Step-by-step edits to a minibinder against a bacterial tautomerase

The target is a bacterial tautomerase, possibly one domain of a longer protein: MPYINIKVTDELVTREQKQKLIEGITRLMVEVLNKNPDTTHVVIDEVPIDNWGLSGRQYSEIKKYKK
The binder is an 86-residue minibinder, which starts as: DEEDEDEDDDAYELLLRLREVVERIVALIKEVFKDEFDSVSFEVEVELVSPDPTREPSSNGWSVRGVFRFISENGAVYIEIRIDDD

Backbone model:
């Protein structure tokens, strides 16, 4: 039973983008691995940027230093 | 220096196909998020894992965990893939 989990910061994700990912990933599992689409689970978690840490800092802090 | 059977060939072919599907999933994510991601780095890691910890992984009993992340100015994406042989 395939299980694909995608975690993404919640500022980037639209309903259409999620639909494209779910459909496209399921199709790739059929094409490359011959997996049954009826048992392929694609789960997309939208993660608040305060809940995403890297190097001991919240992503909201990391994002403030972009140039 | 391999004196064992050719079981490694079946596992190796499976790893190649798993790497292919992961690379194609990554490409799809890049296309879907192309307006959000200017520059990204990807690490792809695929590992055959035995369902029985006392046995070596093989094509008969395997699970794959691939992990990679997209970190950019606009956001982050983290992907975990788990595939059981059923």
């Amino acid at each position: 039973m395939p299980y694909i989990n995608i975690k993404v910061t919640d500022e980037l994700v639209t309903r259409e983008q999620k639909q494209k990912l779910i459909e496209g990933i399921t199709r790739l599992m059929v094409e490359v691995l011959n997996k049954n689409p009826d048992t392929t689970h694609v789960v997309i978690d939208e993660v608040p940027i305060d809940n995403w840490g890297l190097s001991g800092r919240q992503y909201s802090e990391i994002k403030k230093y972009k140039k | 220096d391999e004196e064992d059977e050719d079981e490694d060939d079946d596992a190796y072919e499976l790893l190649l196909r798993l790497r292919e599907v992961v690379e194609r999933i990554v490409a799809l994510i890049k296309e879907v998020f192309k307006d959000e991601f200017d520059s990204v780095s990807f690490e792809v890691e695929v590992e055959l894992v035995s369902p029985d910890p006392t046995r070596e992984p093989s094509s008969n009993g395997w699970s794959v965990r691939g992990v990679f992340r997209f970190i950019s100015e606009n956001g982050a994406v983290y992907i975990e893939i788990r595939i059981d042989d059923d």

Tautomerases of this family typically use the proline just after the first methionine, here P2, in catalysis. The binder meets the target on two surfaces. Its helix 1 lies along a target helix, where V21, L28, I29, V32 and F33 sit against a mostly greasy face that includes the target's L21, I25, L28, V32 and L33. The binder's R24 adds a salt bridge to the target's E31. Alongside, the binder's strand 3 pairs with the target's first strand, M1 to T9, extending its sheet: backbone hydrogen bonds link Y78 to K7, E80 to N5, R82 to Y3 and D84 to M1. Every structure and every ranking on this page is computed; nobody has measured how tightly any of these designs binds.

Each step edits the current lead, meaning the best design so far, and is compared with it.

Step 1 is I79V, in strand 3. I79 rests its side chain against the target's I6. The edit is predicted to leave binding about as it was, so the starting design remains the current lead. V79 still reaches I6, while D86 at the chain end no longer sits against the target's M1. Valine is only slightly smaller than isoleucine and just as greasy, which probably explains the tie.

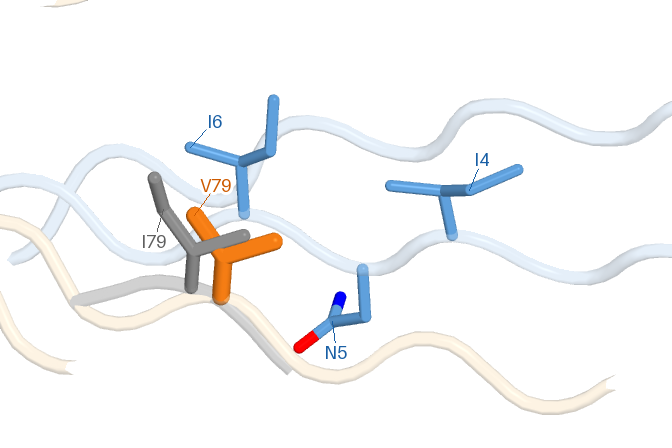
Close-up of I79V, with the old side chain in gray, the new one in orange and the target's I4, N5 and I6 in blue. Here and below, any dashes link polar atoms that lie close in one sampled model; some don't hold up in repeat predictions, and the text doesn't count them.

Step 2 is V77R, near the start of strand 3. V77 sits against the target's V8. The edit is predicted to improve binding, and V77R becomes the current lead. The R77 side chain hydrogen-bonds to the backbone of the target's E11 and lies against that residue. The pose also shifts: strand 3 moves along the target strand, so that D84 now pairs with Y3 instead of M1. W62, in strand 2, gains contacts with the target's L33 and K35, while L18 and I25 of the binder lose theirs. A long, positively charged side chain plausibly suits the polar backbone and acidic residue here, but the shift may account for part of the gain.

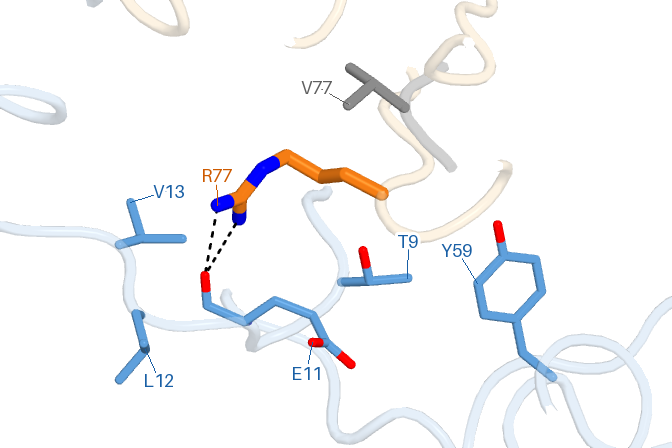
Close-up of V77R, with the old binder laid onto the new pose and the target's T9, E11, L12, V13 and Y59 drawn.

Step 3 is D84V, near the end of strand 3. D84 pairs with the target's Y3 through its backbone, and its side chain has no listed contact. The edit is expected to make no real difference, and the current lead stays. V84 keeps the backbone pairing. V64 picks up a contact with the target's M29, and E80 loses one with W52. Since the backbone does the work at this position, swapping the charge for a greasy side chain probably matters little.

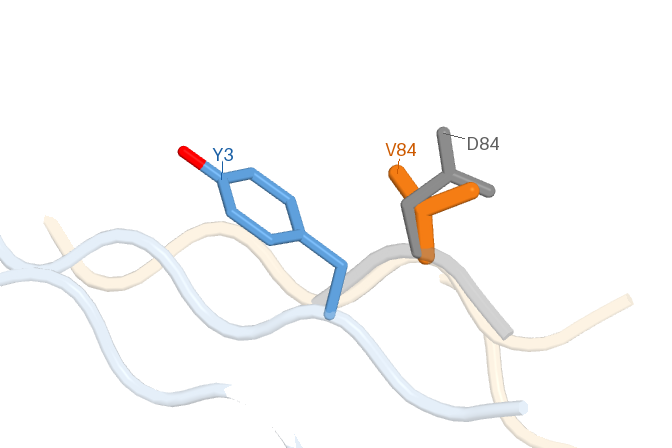
Close-up of D84V, with the target's Y3 drawn.

Step 4 is W62F, in strand 2. W62 pairs with the target's L33 through its backbone, rests its ring against the same residue, and makes a backbone hydrogen bond to K35. The edit ranks level with the current lead, which is kept. F62 holds both backbone contacts but no longer presses on L33, while D85 now reaches K35. Phenylalanine is smaller but still aromatic, and the retained backbone contacts may be enough to offset the lost packing.

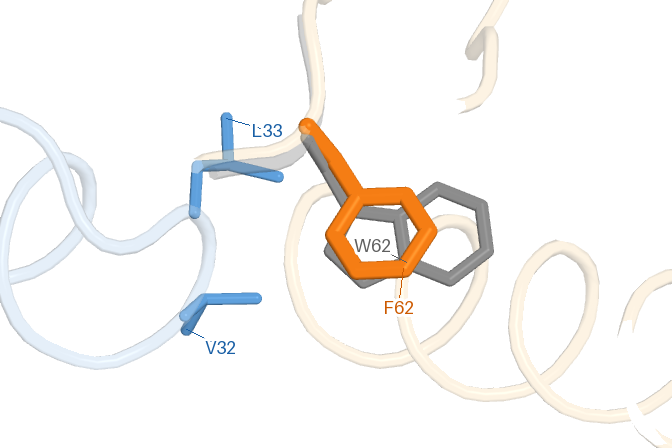
Close-up of W62F, with the target's V32 and L33 drawn.

Step 5 is R77K, at the position changed in step 2. The R77 side chain hydrogen-bonds to the backbone of the target's E11 and lies against it. The edit is computed to be neither favorable nor unfavorable, so R77 stays in the current lead. K77 keeps the hydrogen bond and touches V8 instead of lying along E11. Both side chains are long and positively charged, which is likely why either one serves.

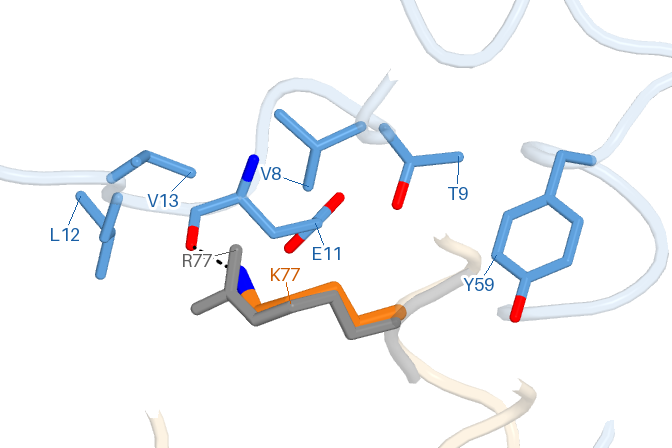
Close-up of R77K, with the target's V8, T9, E11, L12, V13 and Y59 drawn.

Step 6 is L28M, in the middle of helix 1. L28 sits against the target's L21, G24 and I25. Binding is predicted to stay about the same, and the current lead does not change. M28 covers the same three residues. Elsewhere, the binder's I25 meets the target's I25, and R77 adds a backbone hydrogen bond to Y59. Methionine is about as large and greasy as leucine, so it probably fills the same space.

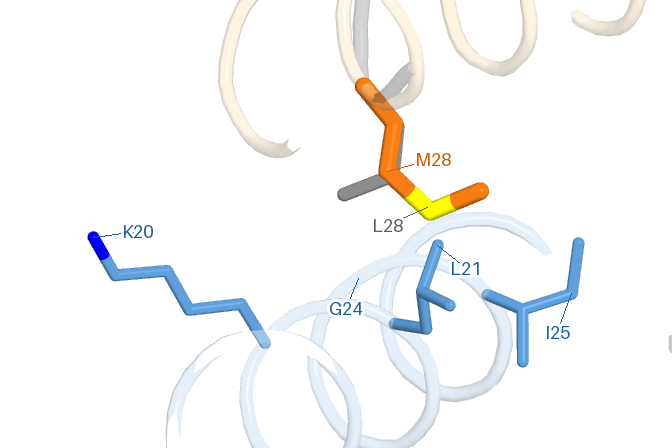
Close-up of L28M, with the target's K20, L21, G24 and I25 drawn.

Step 7 is F33W, at the end of helix 1. F33 lies against the target's Q17 and L21. The edit is expected to bring neither gain nor loss, and F33 stays in the current lead. W33 keeps both contacts and adds V8. The extra contact does not show up in the ranking; one large aromatic ring seems to do about as well as the other here.

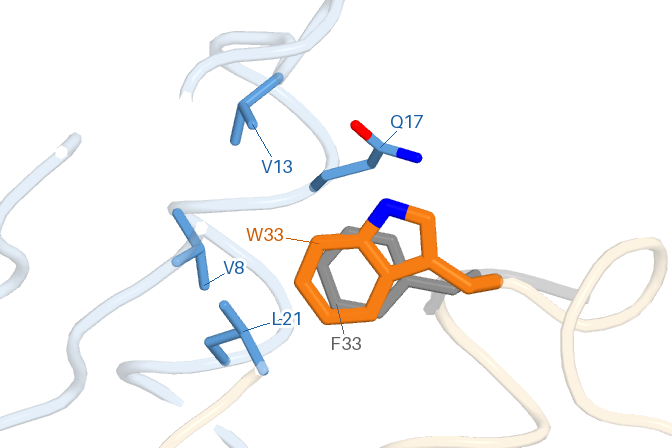
Close-up of F33W, with the target's V8, V13, Q17 and L21 drawn.

Step 8 is G75S, in the loop just before strand 3. G75 makes a backbone hydrogen bond to the target's Y59. The edit ranks better, and V77R + G75S becomes the current lead. S75 itself makes no clear contact with the target, and the bond to Y59 is gone. Its surroundings change, though: A76 now touches K63, R77 touches V8 and D85 touches K35, while W62 loses its backbone pairing with L33 and R77 no longer lies against E11. Any benefit therefore looks indirect, and the contacts do not settle where it comes from.

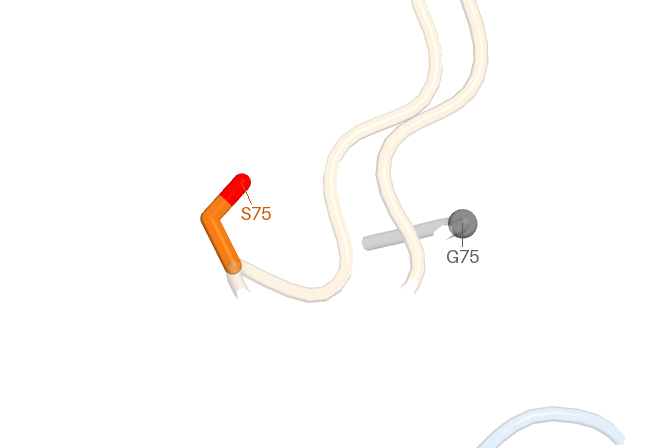
Close-up of G75S, with the old binder laid onto the new pose and no target residue close enough to be drawn.

Step 9 is L14M, near the start of helix 1. L14 makes no clear contact with the target. The edit is predicted to impair binding, and the current lead stays. M14 does not reach the target either, and the one listed change is a new hydrogen bond from the R77 side chain to the backbone of T9. The contacts give no explanation for the loss.

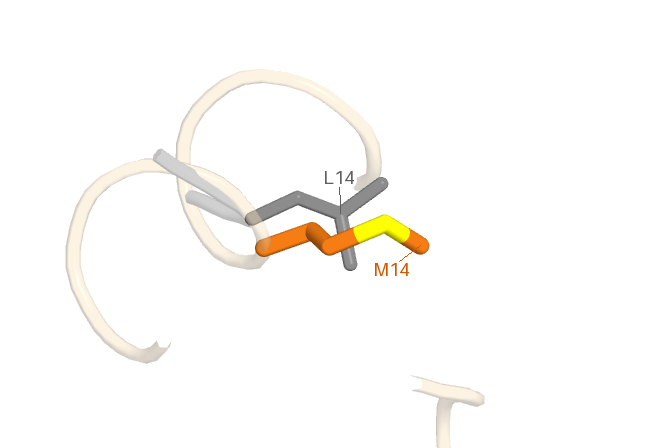
Close-up of L14M, with no target residue close enough to be drawn.

Step 10 is F33L, at the position tried in step 7. F33 lies against the target's Q17 and L21. The edit is expected to be a weaker binder, so F33 is kept. L33 still touches Q17 but trades L21 for V13. Binder residues L18, V21 and R24 gain helix contacts, while W62, V64 and A76 lose theirs with K35, L33 and K63. Leucine is smaller and has no ring, which may leave this spot less well filled than phenylalanine or tryptophan does.

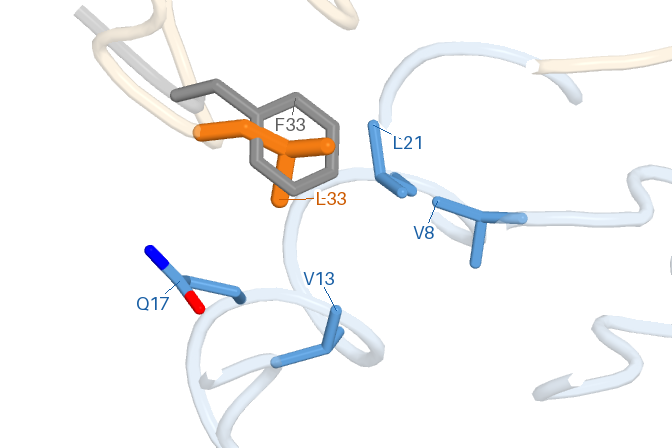
Close-up of F33L, with the target's V8, V13, Q17 and L21 drawn.

Step 11 is I83T, late in strand 3. I83 rests against the target's I4. The edit is computed to be strongly unfavorable, and the current lead stays. T83 makes no clear contact with the target, the pose shifts, and the contacts of W62 with K35, V64 with L33 and A76 with K63 disappear. Threonine is smaller and more polar than isoleucine, so it is probably a poor partner for greasy I4.

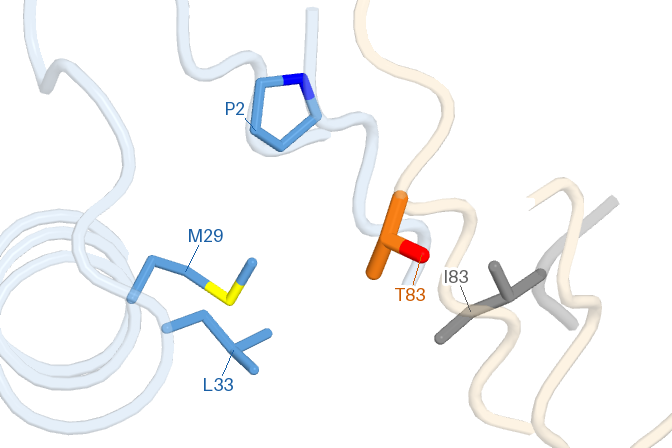
Close-up of I83T, with the old binder laid onto the new pose and the target's P2, M29 and L33 drawn.

Step 12 is R82V, in strand 3. R82 pairs with the target's N5 through its backbone, and its side chain has no listed contact. The edit is expected to hurt binding, and R82 stays in the current lead. V82 keeps the pairing, and A76 gains a contact with E11. Losing the positive charge may matter, but the contacts do not show how.

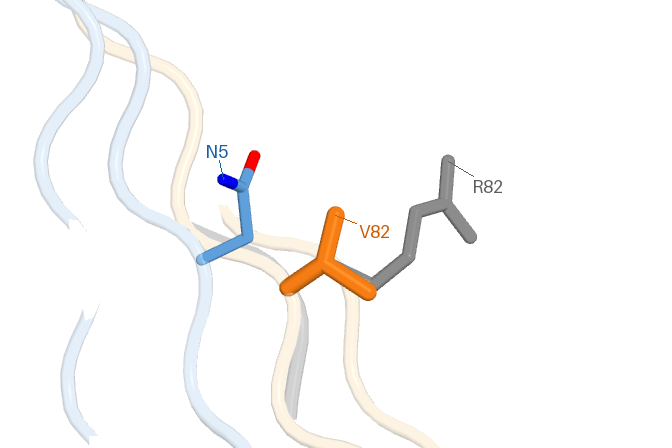
Close-up of R82V, with the target's N5 drawn.

Step 13 is E80Q, in strand 3. E80 pairs with the target's K7 through its backbone. The edit ranks far worse, so E80 is kept. Q80 holds the pairing and even gains a contact with W52, but W62, V64 and A76 lose the same contacts as in step 11. Glutamine is close to glutamate in size but carries no charge, so a negative charge near the positive K7 may be what is missed. That is tentative, as no salt bridge is listed between the two.

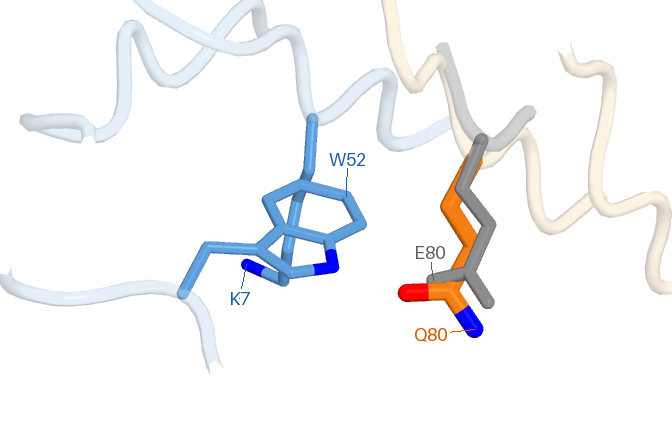
Close-up of E80Q, with the target's K7 and W52 drawn.

Step 14 is I83R, at the position tried in step 11. I83 rests against the target's I4. The edit is predicted to impair binding severely, and the current lead stays. R83 makes no clear contact with the target, and the binder is placed differently altogether. A charged side chain is unlikely to suit a spot next to greasy I4.

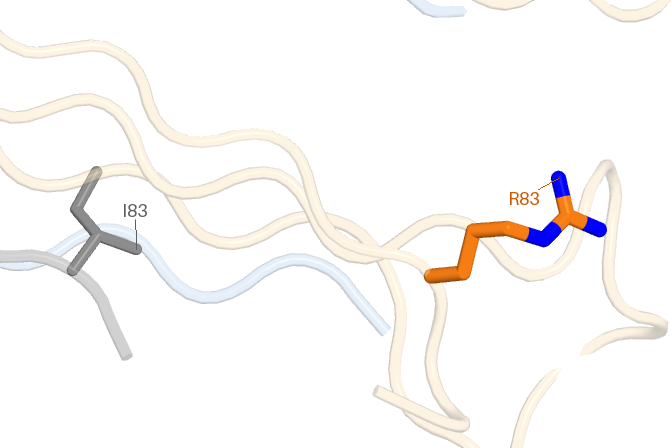
Close-up of I83R, with the old binder laid onto the new pose and no target residue close enough to be drawn.

Step 15 is R17K, early in helix 1. R17 has only a loose contact with the target's V32. The edit is expected to bind about as well as the current lead, which is retained. The K17 side chain now hydrogen-bonds to the backbone of V32, yet the ranking hardly responds. Both residues are positively charged, and the position looks peripheral.

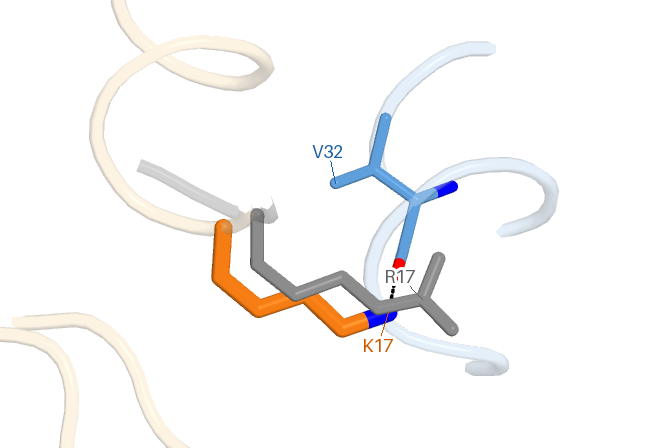
Close-up of R17K, with the target's V32 drawn.

Step 16 is E20L, also in helix 1. E20 sits against the target's V32. The edit ranks worse, and E20 stays in the current lead. L20 touches V32 just as E20 does, so the contacts do not explain the drop. A greasier side chain beside a greasy target residue is evidently not enough here.

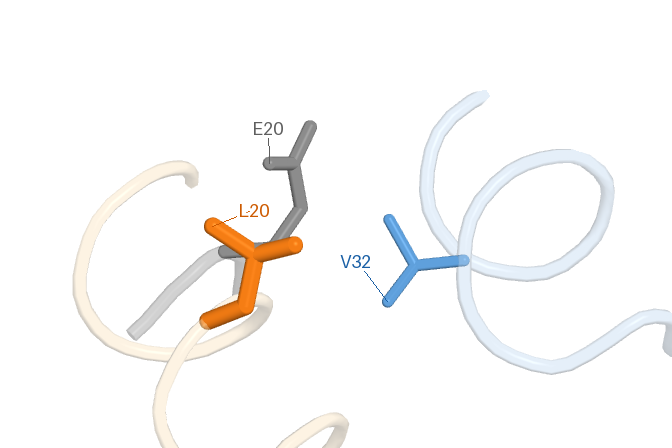
Close-up of E20L, with the target's V32 drawn.

Step 17 is L28N, at the position tried in step 6. L28 sits against the target's L21, G24 and I25. The edit is expected to be a much weaker binder, and L28 is kept. N28 only grazes those residues and K20. L18, W62 and R77 gain some contacts, but the K35, L33 and K63 contacts of W62, V64 and A76 are lost. Asparagine is polar and smaller, so it probably fills this greasy patch poorly, where methionine did not suffer.

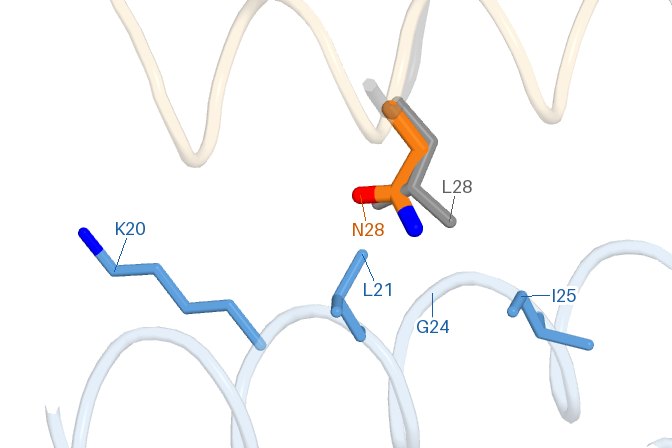
Close-up of L28N, with the target's K20, L21, G24 and I25 drawn.

Step 18 is R82F, at the position tried in step 12. R82 pairs with the target's N5 through its backbone. The edit is computed to be highly unfavorable, and the current lead stands. F82 keeps the pairing and gains a contact with Y3, L18 reaches L33, and E36 hydrogen-bonds to Q17, but W62, V64 and A76 again lose their contacts. As with valine, a greasy side chain replaces a charged one, which may be the common problem.

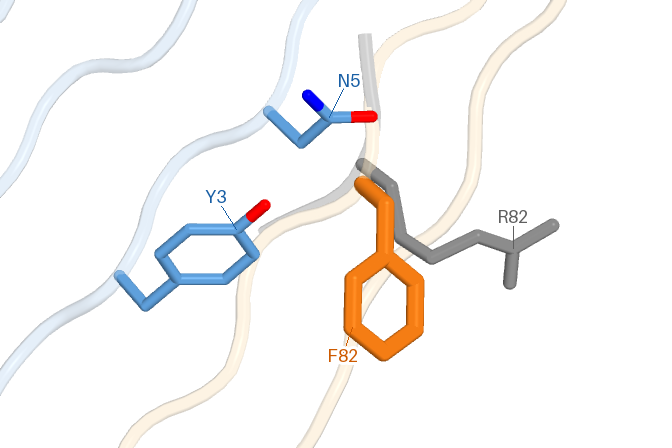
Close-up of R82F, with the target's Y3 and N5 drawn.

No later edit displaces the lead set in step 8, so the overall best is the starting design with V77R + G75S. It is predicted to bind far better than the start, and its modelled interface is confident. The final sequence is: DEEDEDEDDDAYELLLRLREVVERIVALIKEVFKDEFDSVSFEVEVELVSPDPTREPSSNGWSVRGVFRFISENSARYIEIRIDDD

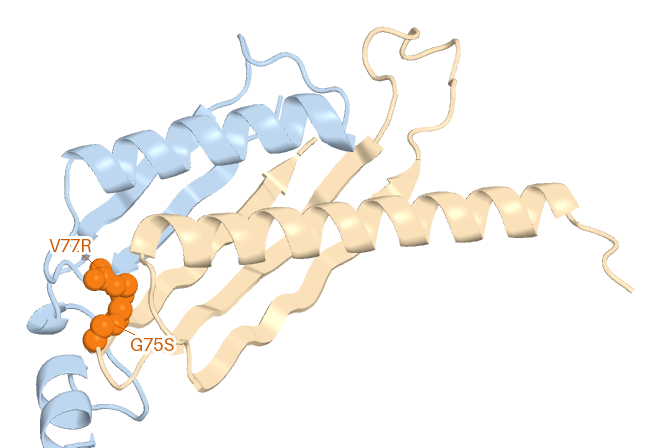
The whole final complex, with the target in pale blue, the binder in pale orange and the side chains that differ from the start as orange spheres.

What this target wants, as far as the predictions go, is a greasy helix face beside a well-paired edge strand. On the helix, position 28 favors a good-sized greasy side chain against L21, G24 and I25: leucine and methionine rank alike, and polar asparagine falls far behind. Position 33 favors a large aromatic ring, either phenylalanine or tryptophan, over leucine. Greasy is not the answer everywhere, since E20 ranks better than leucine although both touch V32.

On strand 3, the backbone pairs with the target's first strand, but the side chains still count. Position 83 favors isoleucine against I4, and both threonine and arginine cost a great deal. Position 80 favors glutamate over glutamine, and position 82 favors arginine over valine or phenylalanine, even though the pairing survives in every one of these edits. At position 77, a long positive side chain that reaches the backbone of E11 is favored: arginine ranks above valine, and lysine matches arginine. How much of that gain belongs to the side chain and how much to the shifted pose remains open. Serine at position 75 also helps, for reasons the contacts leave unclear.

Some positions are tolerant: I79V, D84V, W62F and R17K all rank level, though the first three were tried before G75S was in place. The predictions advise against putting polar or charged residues at the greasy contacts of L28 and I83, and against removing the charges at E80 and R82. They also caution against judging an edit by one new contact, because several edits gain a contact and still rank worse.